Scientist: What is the starting design, and how does it sit? The target is a bacterial GIY-YIG domain-containing protein: MWYVYVLISEMDGRRYIGCSGDLQRRMREHEDGMVASTRARRPLKLIHTEQFGSRIDAMKREKFFKTGKGREFLKLSGF
The binder is an antibody Fv, its heavy (HC) and light (LC) chains each numbered sequentially: VH: EVQLQQSGAELVRPGALVKLSCKASGFIISKNVTHWVKQRPEQGLEWIGWILAYRGETIYDPRFRGKASITADTSSNTAYLQLSSLTSEDAAVYYCATEVDENGYFGLYWGQGTTLTVSA VL: DIQMTQSPSSLFASLGGKVTITCKASQDLHDELAWFQHKPGKGPRLLIHYDSDRAPGIPSRFSGSGSGRDYSFSISNLEPEDIATYYCLQLYGKWTFGGGTKLEIK

Here is the predicted structure of the unmutated complex.
């Protein structure tokens, strides 16, 4: 079970996009400052998740969300 | 321009205490994560810990708990590494390094290093 | 703790040539890996963060690739200023350094 997730930083208002096979543990890692890309950007809010049966499909979706079209999709969806 | 300027070389006696400094310019040190790193010629690089003063967070590698104390002073924009009960194993070059978010891009800036020598 | 295996430990290369250095992690780093350059008597310098590509001011002849546990770093069109030791650094959780690669040119 794999997840693509979108966080919003309350410090800077910008998104962070990642994927994980253990969403609850990964959210705790972000909260605890274990992730270099987000540790100074806390607090973070989980605003979107999508679930996938494979890591490869989750990684493809993560890459899409990091593109300009993916950002447009998230914006239009309210995320 | 982002820079980290470390204090000068130290020669100290066993059992003493030393406080090394890392002054930031071009960013606010208390709002960024600053790491301390130890380098010995044959041991490679060892992570000591980090501080994020804005959130009151300090994290240490277990190998350095009781040996190292990391602090920061917002008014002087300086991070510090204090080492206690010095032995020959503490003789090393010590680096500070700061993770800086540059409009969503990851920045990592290093100081020039401080050489610590412990006299026998 | 995350183990980082950096290979090779040393390299000899010619000016204008290309070298490749690898790092393997004991677990998925989620792109939390950086490459930096260290010259004696100077502070280390960030070259590449996988998520952000090259650091500002770093020439395009420095490049990185890889994901998950396997990362590589290359320098093309080698110049005399590239004589240095190069390290990978995993940033996920604690920092863990690779063992370093000493580059000699000529």
């Amino acid at each position: 079970m794999w997840y693509v997730y979108v966080l919003i930083s309350e410090m800077d208002g910008r998104r962070y996009i990642g994927c994980s096979g253990d969403l609850q543990r990964r959210m705790r890692e972000h909260e605890d400052g274990m992730v270099a890309s987000t540790r100074a950007r806390r607090p973070l809010k989980l605003i979107h998740t999508e679930q996938f049966g494979s890591r490869i499909d989750a990684m493809k979706r993560e890459k899409f969300f990091k593109t300009g079209k993916g950002r447009e999709f998230l914006k239009l969806s309210g995320f | 321009e982002v820079q980290l300027q470390q204090s000068g070389a130290e020669l100290v006696r066993p059992g003493a205490l030393v406080k090394l400094s890392c002054k930031a310019s071009g960013f606010i040190i208390s709002k960024n994560v600053t790491h301390w790193v130890k380098q010995r010629p044959e041991q490679g690089l060892e992570w000591i810990g980090w501080i994020l003063a804005y959130r009151g967070e300090t994290i240490y590698d277990p190998r350095f708990r009781g040996k190292a104390s990391i602090t920061a002073d917002t008014s002087s924009n300086t991070a510090y590494l204090q080492l206690s009960s010095l032995t020959s194993e503490d003789a090393a070059v010590y680096y500070c390094a700061t993770e800086v978010d540059e409009n969503g891009y990851f920045g990592l800036y290093w100081g020039q290093g401080t050489t610590l020598t412990v006299s026998a | 703790d995350i183990q980082m295996t950096q290979s090779p430990s040393s390299l000899f290369a010619s000016l204008g040539g290309k070298v490749t250095i690898t790092c393997k992690a004991s677990q998925d780093l989620h792109d939390e890996l950086a490459w930096f350059q260290h010259k004696p008597g100077k502070g280390p310098r960030l070259l590449i963060h996988y998520d952000s590509d090259r650091a500002p001011g770093i020439p395009s002849r420095f490049s990185g690739s890889g994901s998950g546990r396997d990362y590589s770093f290359s320098i093309s069109n080698l110049e005399p200023e590239d004589i240095a030791t190069y390290y990978c650094l995993q940033l996920y959780g604690k920092w863990t350094f690779g063992g370093g690669t000493k580059l000699e040119i000529k």

Colleague: All structures and effects here are computed, not measured. The Fv sits over a target loop running from Met34 to Arg42. HC Glu99 and Glu57 form salt bridges with target Arg39 and Arg42, while HC Phe106 and LC Leu91 lie against target Ala36. LC Gly93 hydrogen-bonds through its backbone to target Met34 and Arg39.

Scientist: What happens with HC N103L plus LC G93Y?

Colleague: This candidate is expected to be a much weaker binder, and it has no reliable placement. HC Asn103 only grazes target Arg14, whereas LC Gly93 lies close to the loop. A tyrosine there may crowd it, though the mutations aren't tested separately.

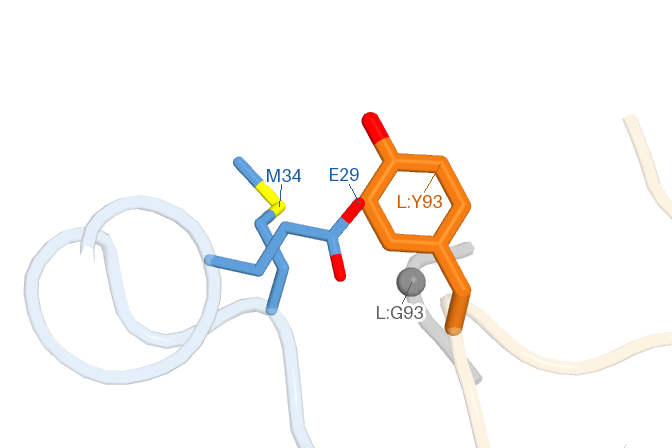
LC G93Y near target Glu29 and Met34, with the old side chain gray, the new one orange and target residues blue. The close-ups each come from a single predicted structure, whose polar contacts are dashed; the text counts only contacts that most of the models share.

Scientist: And HC R55K with LC D28N?

Colleague: They are predicted to diminish binding sharply, leaving the pose uncertain. HC Arg55 rests against target Arg42 despite their like charges, and lysine may not reproduce the fit of arginine's flat tip. LC Asp28 has no steady contact, so the explanation is tentative.

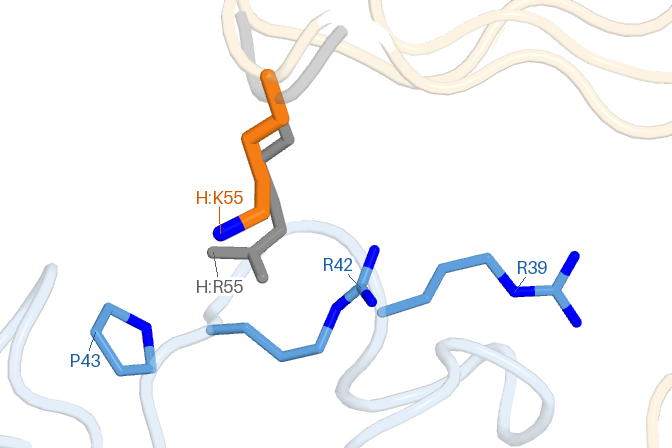
HC R55K, laid onto the earlier pose, near target Arg39, Arg42 and Pro43.

Scientist: How about HC W50Q and LC H30Q?

Colleague: That pair is expected to hurt badly, and no dependable pose emerges. HC Trp50 merely brushes target Arg39, as LC His30 does target Arg26. Such light contacts don't explain the drop, although losing tryptophan's bulk could reshape the binding surface.

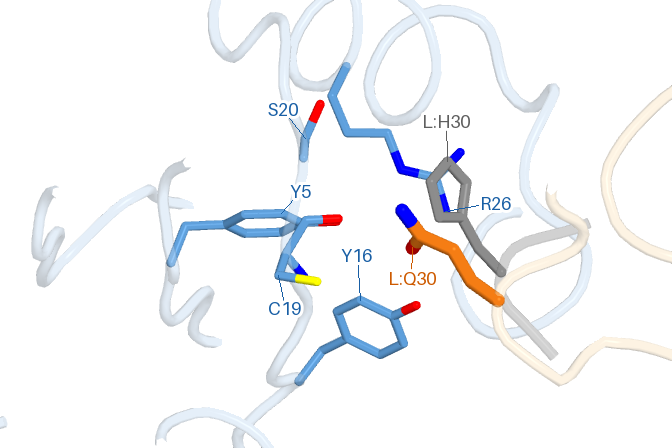
LC H30Q, laid onto the earlier pose, near target Tyr5, Tyr16, Cys19, Ser20 and Arg26.

Scientist: What if HC N103L comes with LC Y92R?

Colleague: A far weaker binder is expected, again without a trustworthy pose. LC Tyr92 lies against target Glu29 and hydrogen-bonds to it. Arginine could pair with that acid, but gives up the ring and brings positive charge near target Arg26. Since N103L appears in both this and an earlier setback, it could also be responsible.

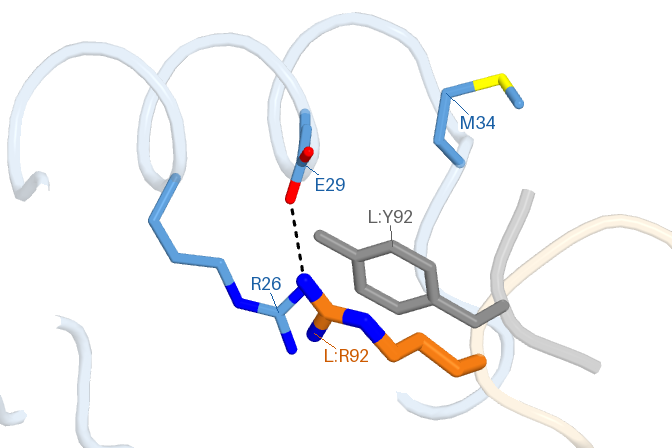
LC Y92R near target Arg26, Glu29 and Met34.

Scientist: What does HC Y54R do alone?

Colleague: It is predicted to boost binding, and becomes the baseline. The tyrosine in CDR-H2 touches target Met11. Arginine keeps that contact and adds hydrogen bonds to the backbone of target Ala40 and Arg42. Its long reach and donor groups probably suit those carbonyls, even in a positively charged neighborhood.

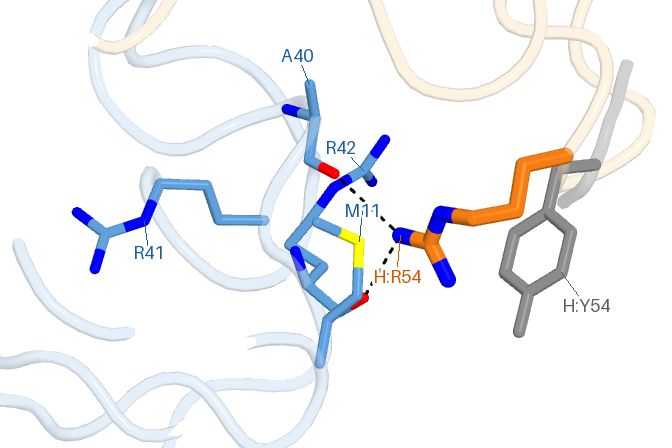
HC Y54R near target Met11, Ala40, Arg41 and Arg42.

Scientist: On that baseline, what about HC N32G with LC L91D?

Colleague: They are expected to hurt severely, and the placement becomes unreliable. HC Asn32 only skims target Ala40, but LC Leu91 covers target Ala36 and bonds through its backbone to Arg39. Burying an acid against alanine is plausibly costly, and glycine might also loosen CDR-H1.

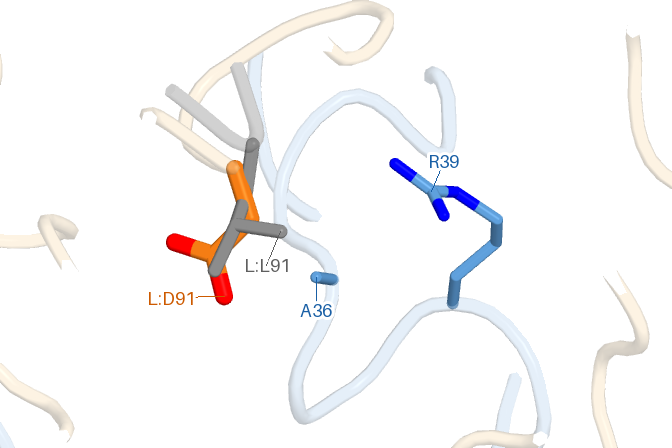
LC L91D near target Ala36 and Arg39.

Scientist: And HC Y105E?

Colleague: Predicted binding is about the same, so the baseline stays. Neither side chain at this CDR-H3 position steadily touches the target. Elsewhere, hydrogen bonds from LC Glu32 to target Ala36 and from LC Asp51 to target Ser37 disappear without evident cost.

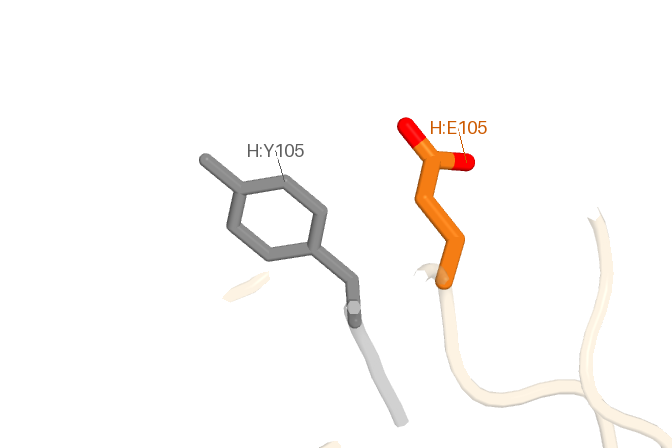
HC Y105E, with no target residue close enough to draw.

Scientist: What about HC E99Y together with HC F106V?

Colleague: The candidate is expected to be a much weaker binder, with no settled pose. Tyrosine cannot replace the salt bridge from HC Glu99 to target Arg39, and valine offers less surface than HC Phe106 to cover target Ala36. Either loss could matter.

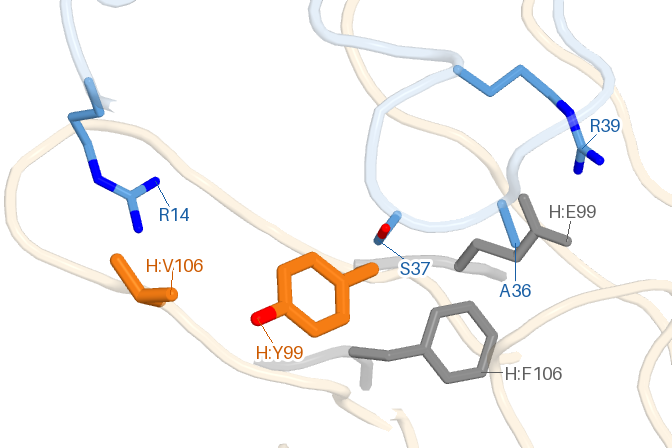
HC E99Y and F106V near target Arg14, Ala36, Ser37 and Arg39.

Scientist: How does HC L52V fare?

Colleague: This single mutation is predicted to diminish binding greatly, and confidence in the pose goes too. HC Leu52 nestles against target Ala40. Valine is also nonpolar, but is shorter and branches nearer the backbone, so reach and shape seem important here.

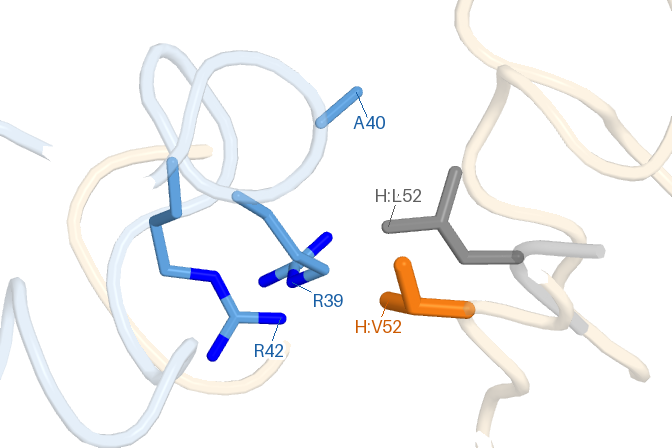
HC L52V near target Arg39, Ala40 and Arg42.

Scientist: And LC D51S with LC L91F?

Colleague: They are expected to hurt heavily, with no credible placement. LC Asp51 hydrogen-bonds to target Ser37, though it sits near the like-charged Glu62. Phenylalanine may be too bulky for leucine's place against target Ala36, but neither mutation is isolated.

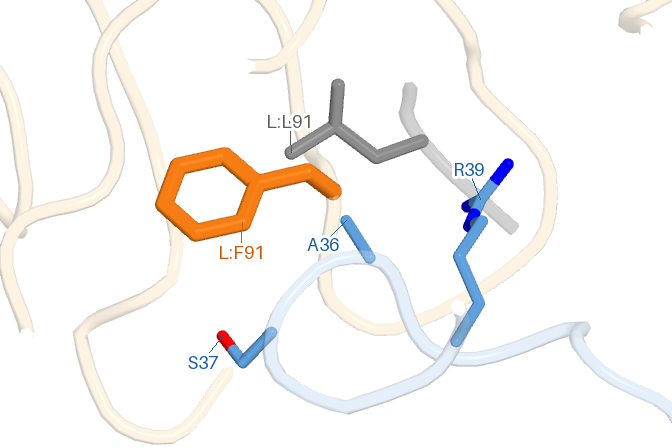
LC L91F near target Ala36, Ser37 and Arg39.

Scientist: What do LC H30E and LC Y92F do?

Colleague: Together they are expected to help, and both enter the baseline. Where histidine only grazes target Arg25 and Arg26, glutamate forms salt bridges with both and hydrogen-bonds to Ser20, despite nearby Glu29. Phenylalanine gives up tyrosine's hydrogen bond to target Glu29 but still lies against Glu29 and Met34. The new charge pairing is an appealing explanation, though the credit can't be divided.

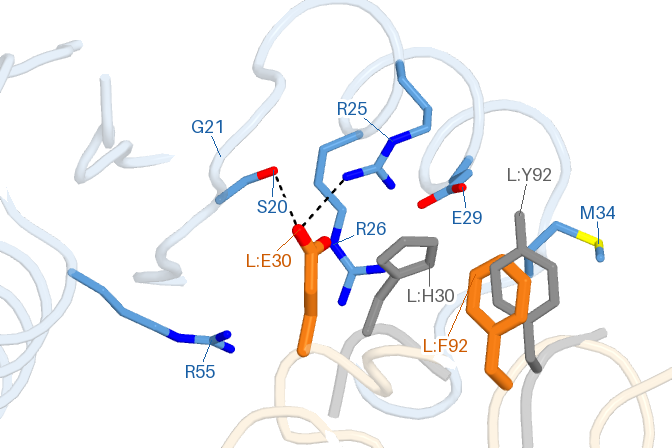
LC H30E and Y92F near target Ser20, Gly21, Arg25, Arg26, Glu29, Met34 and Arg55.

Scientist: What about HC Y105E, this time with LC W95Y?

Colleague: This is expected to be a stronger binder, and both mutations are carried forward. Neither position steadily contacts the target before or after, so the effect is presumably indirect. LC Asp51 replaces LC Tyr50 in hydrogen-bonding to target Tyr16, HC Glu99 settles against target Arg39, and HC Asp101 loses a salt bridge to target Arg41. Y105E alone was neutral, but on a different baseline, so W95Y can't simply take the credit.

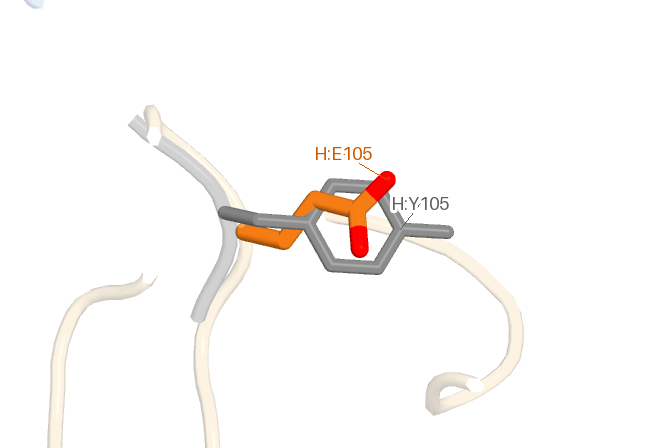
HC Y105E, with no target residue near enough to show.

Scientist: And HC D101T plus LC D51N?

Colleague: Binding is predicted to hold roughly level, and neither is kept. HC Thr101 still touches target Arg41, but lacks aspartate's salt bridge with Arg14 and its like-charge encounter with Asp12. LC Asn51 loses aspartate's bonds to target Tyr16, Ser37 and Lys66, along with its closeness to acidic Glu62. Relieved repulsion and a new salt bridge from LC Glu32 to target Arg26 may compensate.

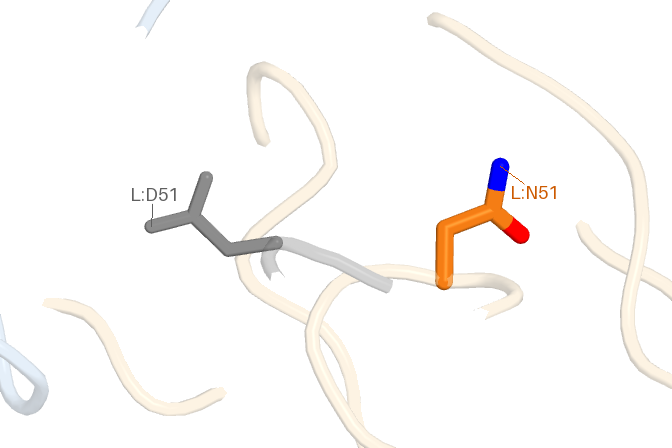
LC D51N, with the old binder laid onto the new pose and no target residue close enough to draw.

Scientist: What does HC D101T do by itself?

Colleague: It is expected to make little difference, so the baseline stands. Threonine again keeps contact with target Arg41, while HC Asn103 picks up a hydrogen bond to target Arg14. Aspartate's attraction to Arg14 and repulsion from Asp12 may roughly cancel.

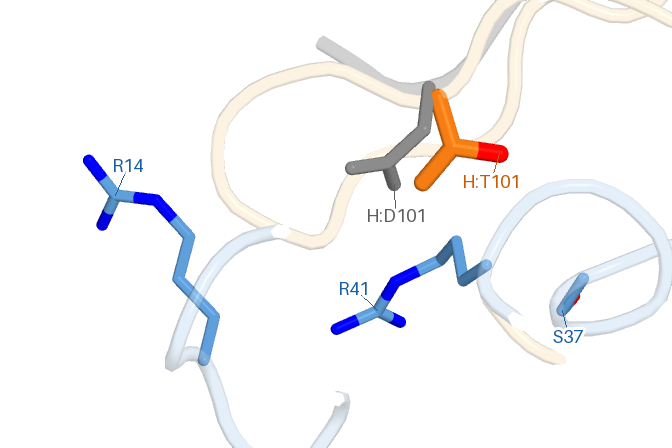
HC D101T near target Arg14, Ser37 and Arg41.

Scientist: How about HC W50D and LC G93E?

Colleague: They are predicted to diminish binding steeply. HC Asp50 forms a salt bridge with target Arg39, which tryptophan now lies against in the baseline. However, HC Glu99 loses its own bridge to that arginine, and HC Phe106 leaves target Ala36. LC Glu93 loses glycine's backbone bonds and only brushes target Met34. The new bridge apparently can't offset the disturbed loop contacts.

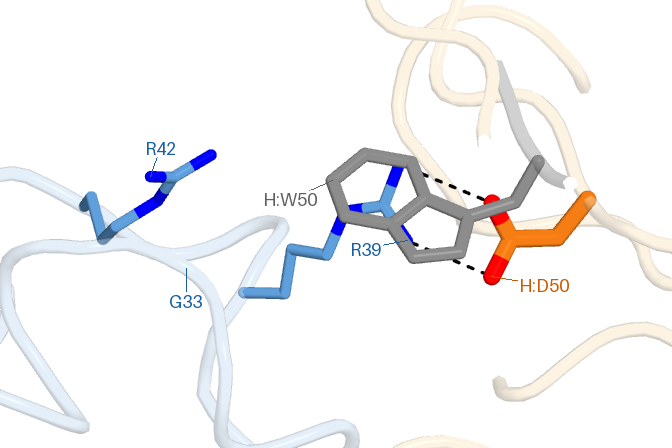
HC W50D near target Gly33, Arg39 and Arg42.

Scientist: And HC N32Y?

Colleague: That is expected to hurt, and it isn't kept. Like asparagine, tyrosine only skims target Ala40. HC Glu99 fits less closely against target Arg39 and LC Glu30 loses a bond to target Gly21, but other contacts appear, so the cause is unclear.

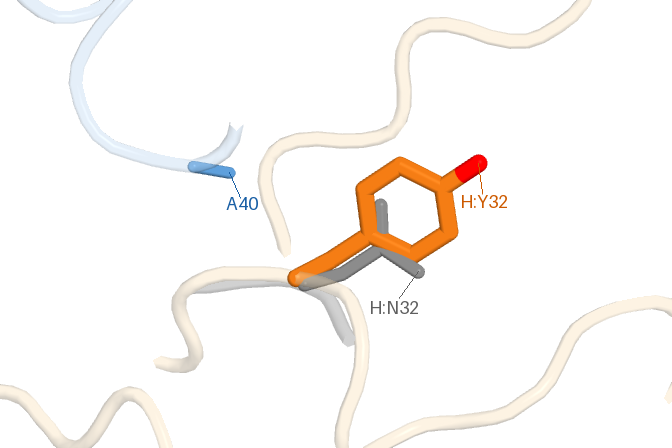
HC N32Y near target Ala40.

Scientist: What about LC D51T with LC G93K?

Colleague: A weaker binder is expected. LC Thr51 keeps none of aspartate's steady contacts. LC Lys93 retains the backbone bond to target Met34 and leans against it, but loses the bond to Arg39. Since D51N shed the same contacts at little apparent cost, lysine is the likelier cause, though it isn't isolated.

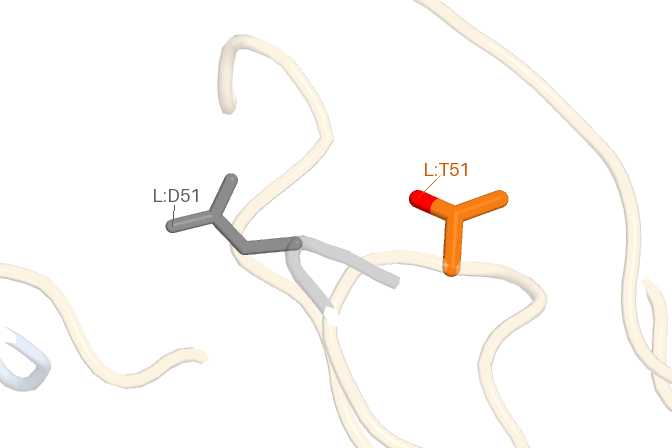
LC D51T, with the old binder laid onto the new pose and no target residue near enough to show.

Scientist: Which design is best overall?

Colleague: The one carrying HC Y54R and Y105E with LC H30E, Y92F and W95Y. It has a confidently modelled interface and is expected to be a much stronger binder than the start: VH: EVQLQQSGAELVRPGALVKLSCKASGFIISKNVTHWVKQRPEQGLEWIGWILARRGETIYDPRFRGKASITADTSSNTAYLQLSSLTSEDAAVYYCATEVDENGEFGLYWGQGTTLTVSA VL: DIQMTQSPSSLFASLGGKVTITCKASQDLEDELAWFQHKPGKGPRLLIHYDSDRAPGIPSRFSGSGSGRDYSFSISNLEPEDIATYYCLQLFGKYTFGGGTKLEIK

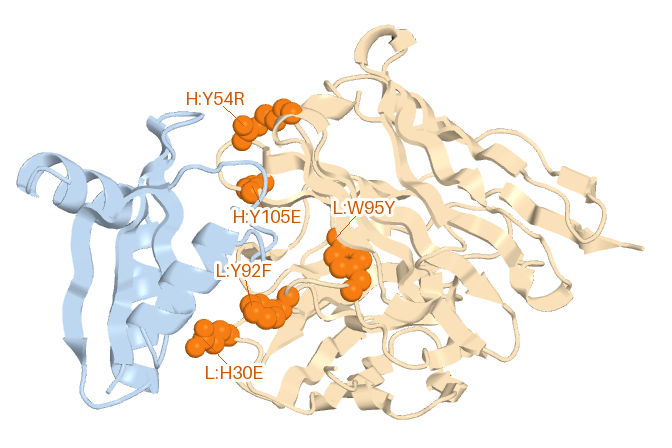
The final complex, with the target pale blue, the binder pale orange and side chains that differ from the start as orange spheres.

Scientist: So what does this target want from a binder?

Colleague: The predictions favor a close fit around its Met34 to Arg42 loop. That means nonpolar cover for target Ala36 and Ala40 from LC Leu91, HC Phe106 and HC Leu52, and arginine at HC 54 to reach the loop's backbone. They favor acids facing the target's arginines: HC Glu99 at Arg39, HC Glu57 at Arg42, and LC Glu30 at Arg25 and Arg26. An aromatic ring suits LC 92 and seems not to need a hydroxyl, while the charges at HC 101 and LC 51 look dispensable.

They disfavor shortening HC Leu52 to valine or enlarging HC Asn32 to tyrosine. Every candidate replacing HC Trp50, LC Leu91 or LC Gly93 also fares worse, though always with a second mutation present. Added charge looks most promising where it leaves the existing loop contacts intact.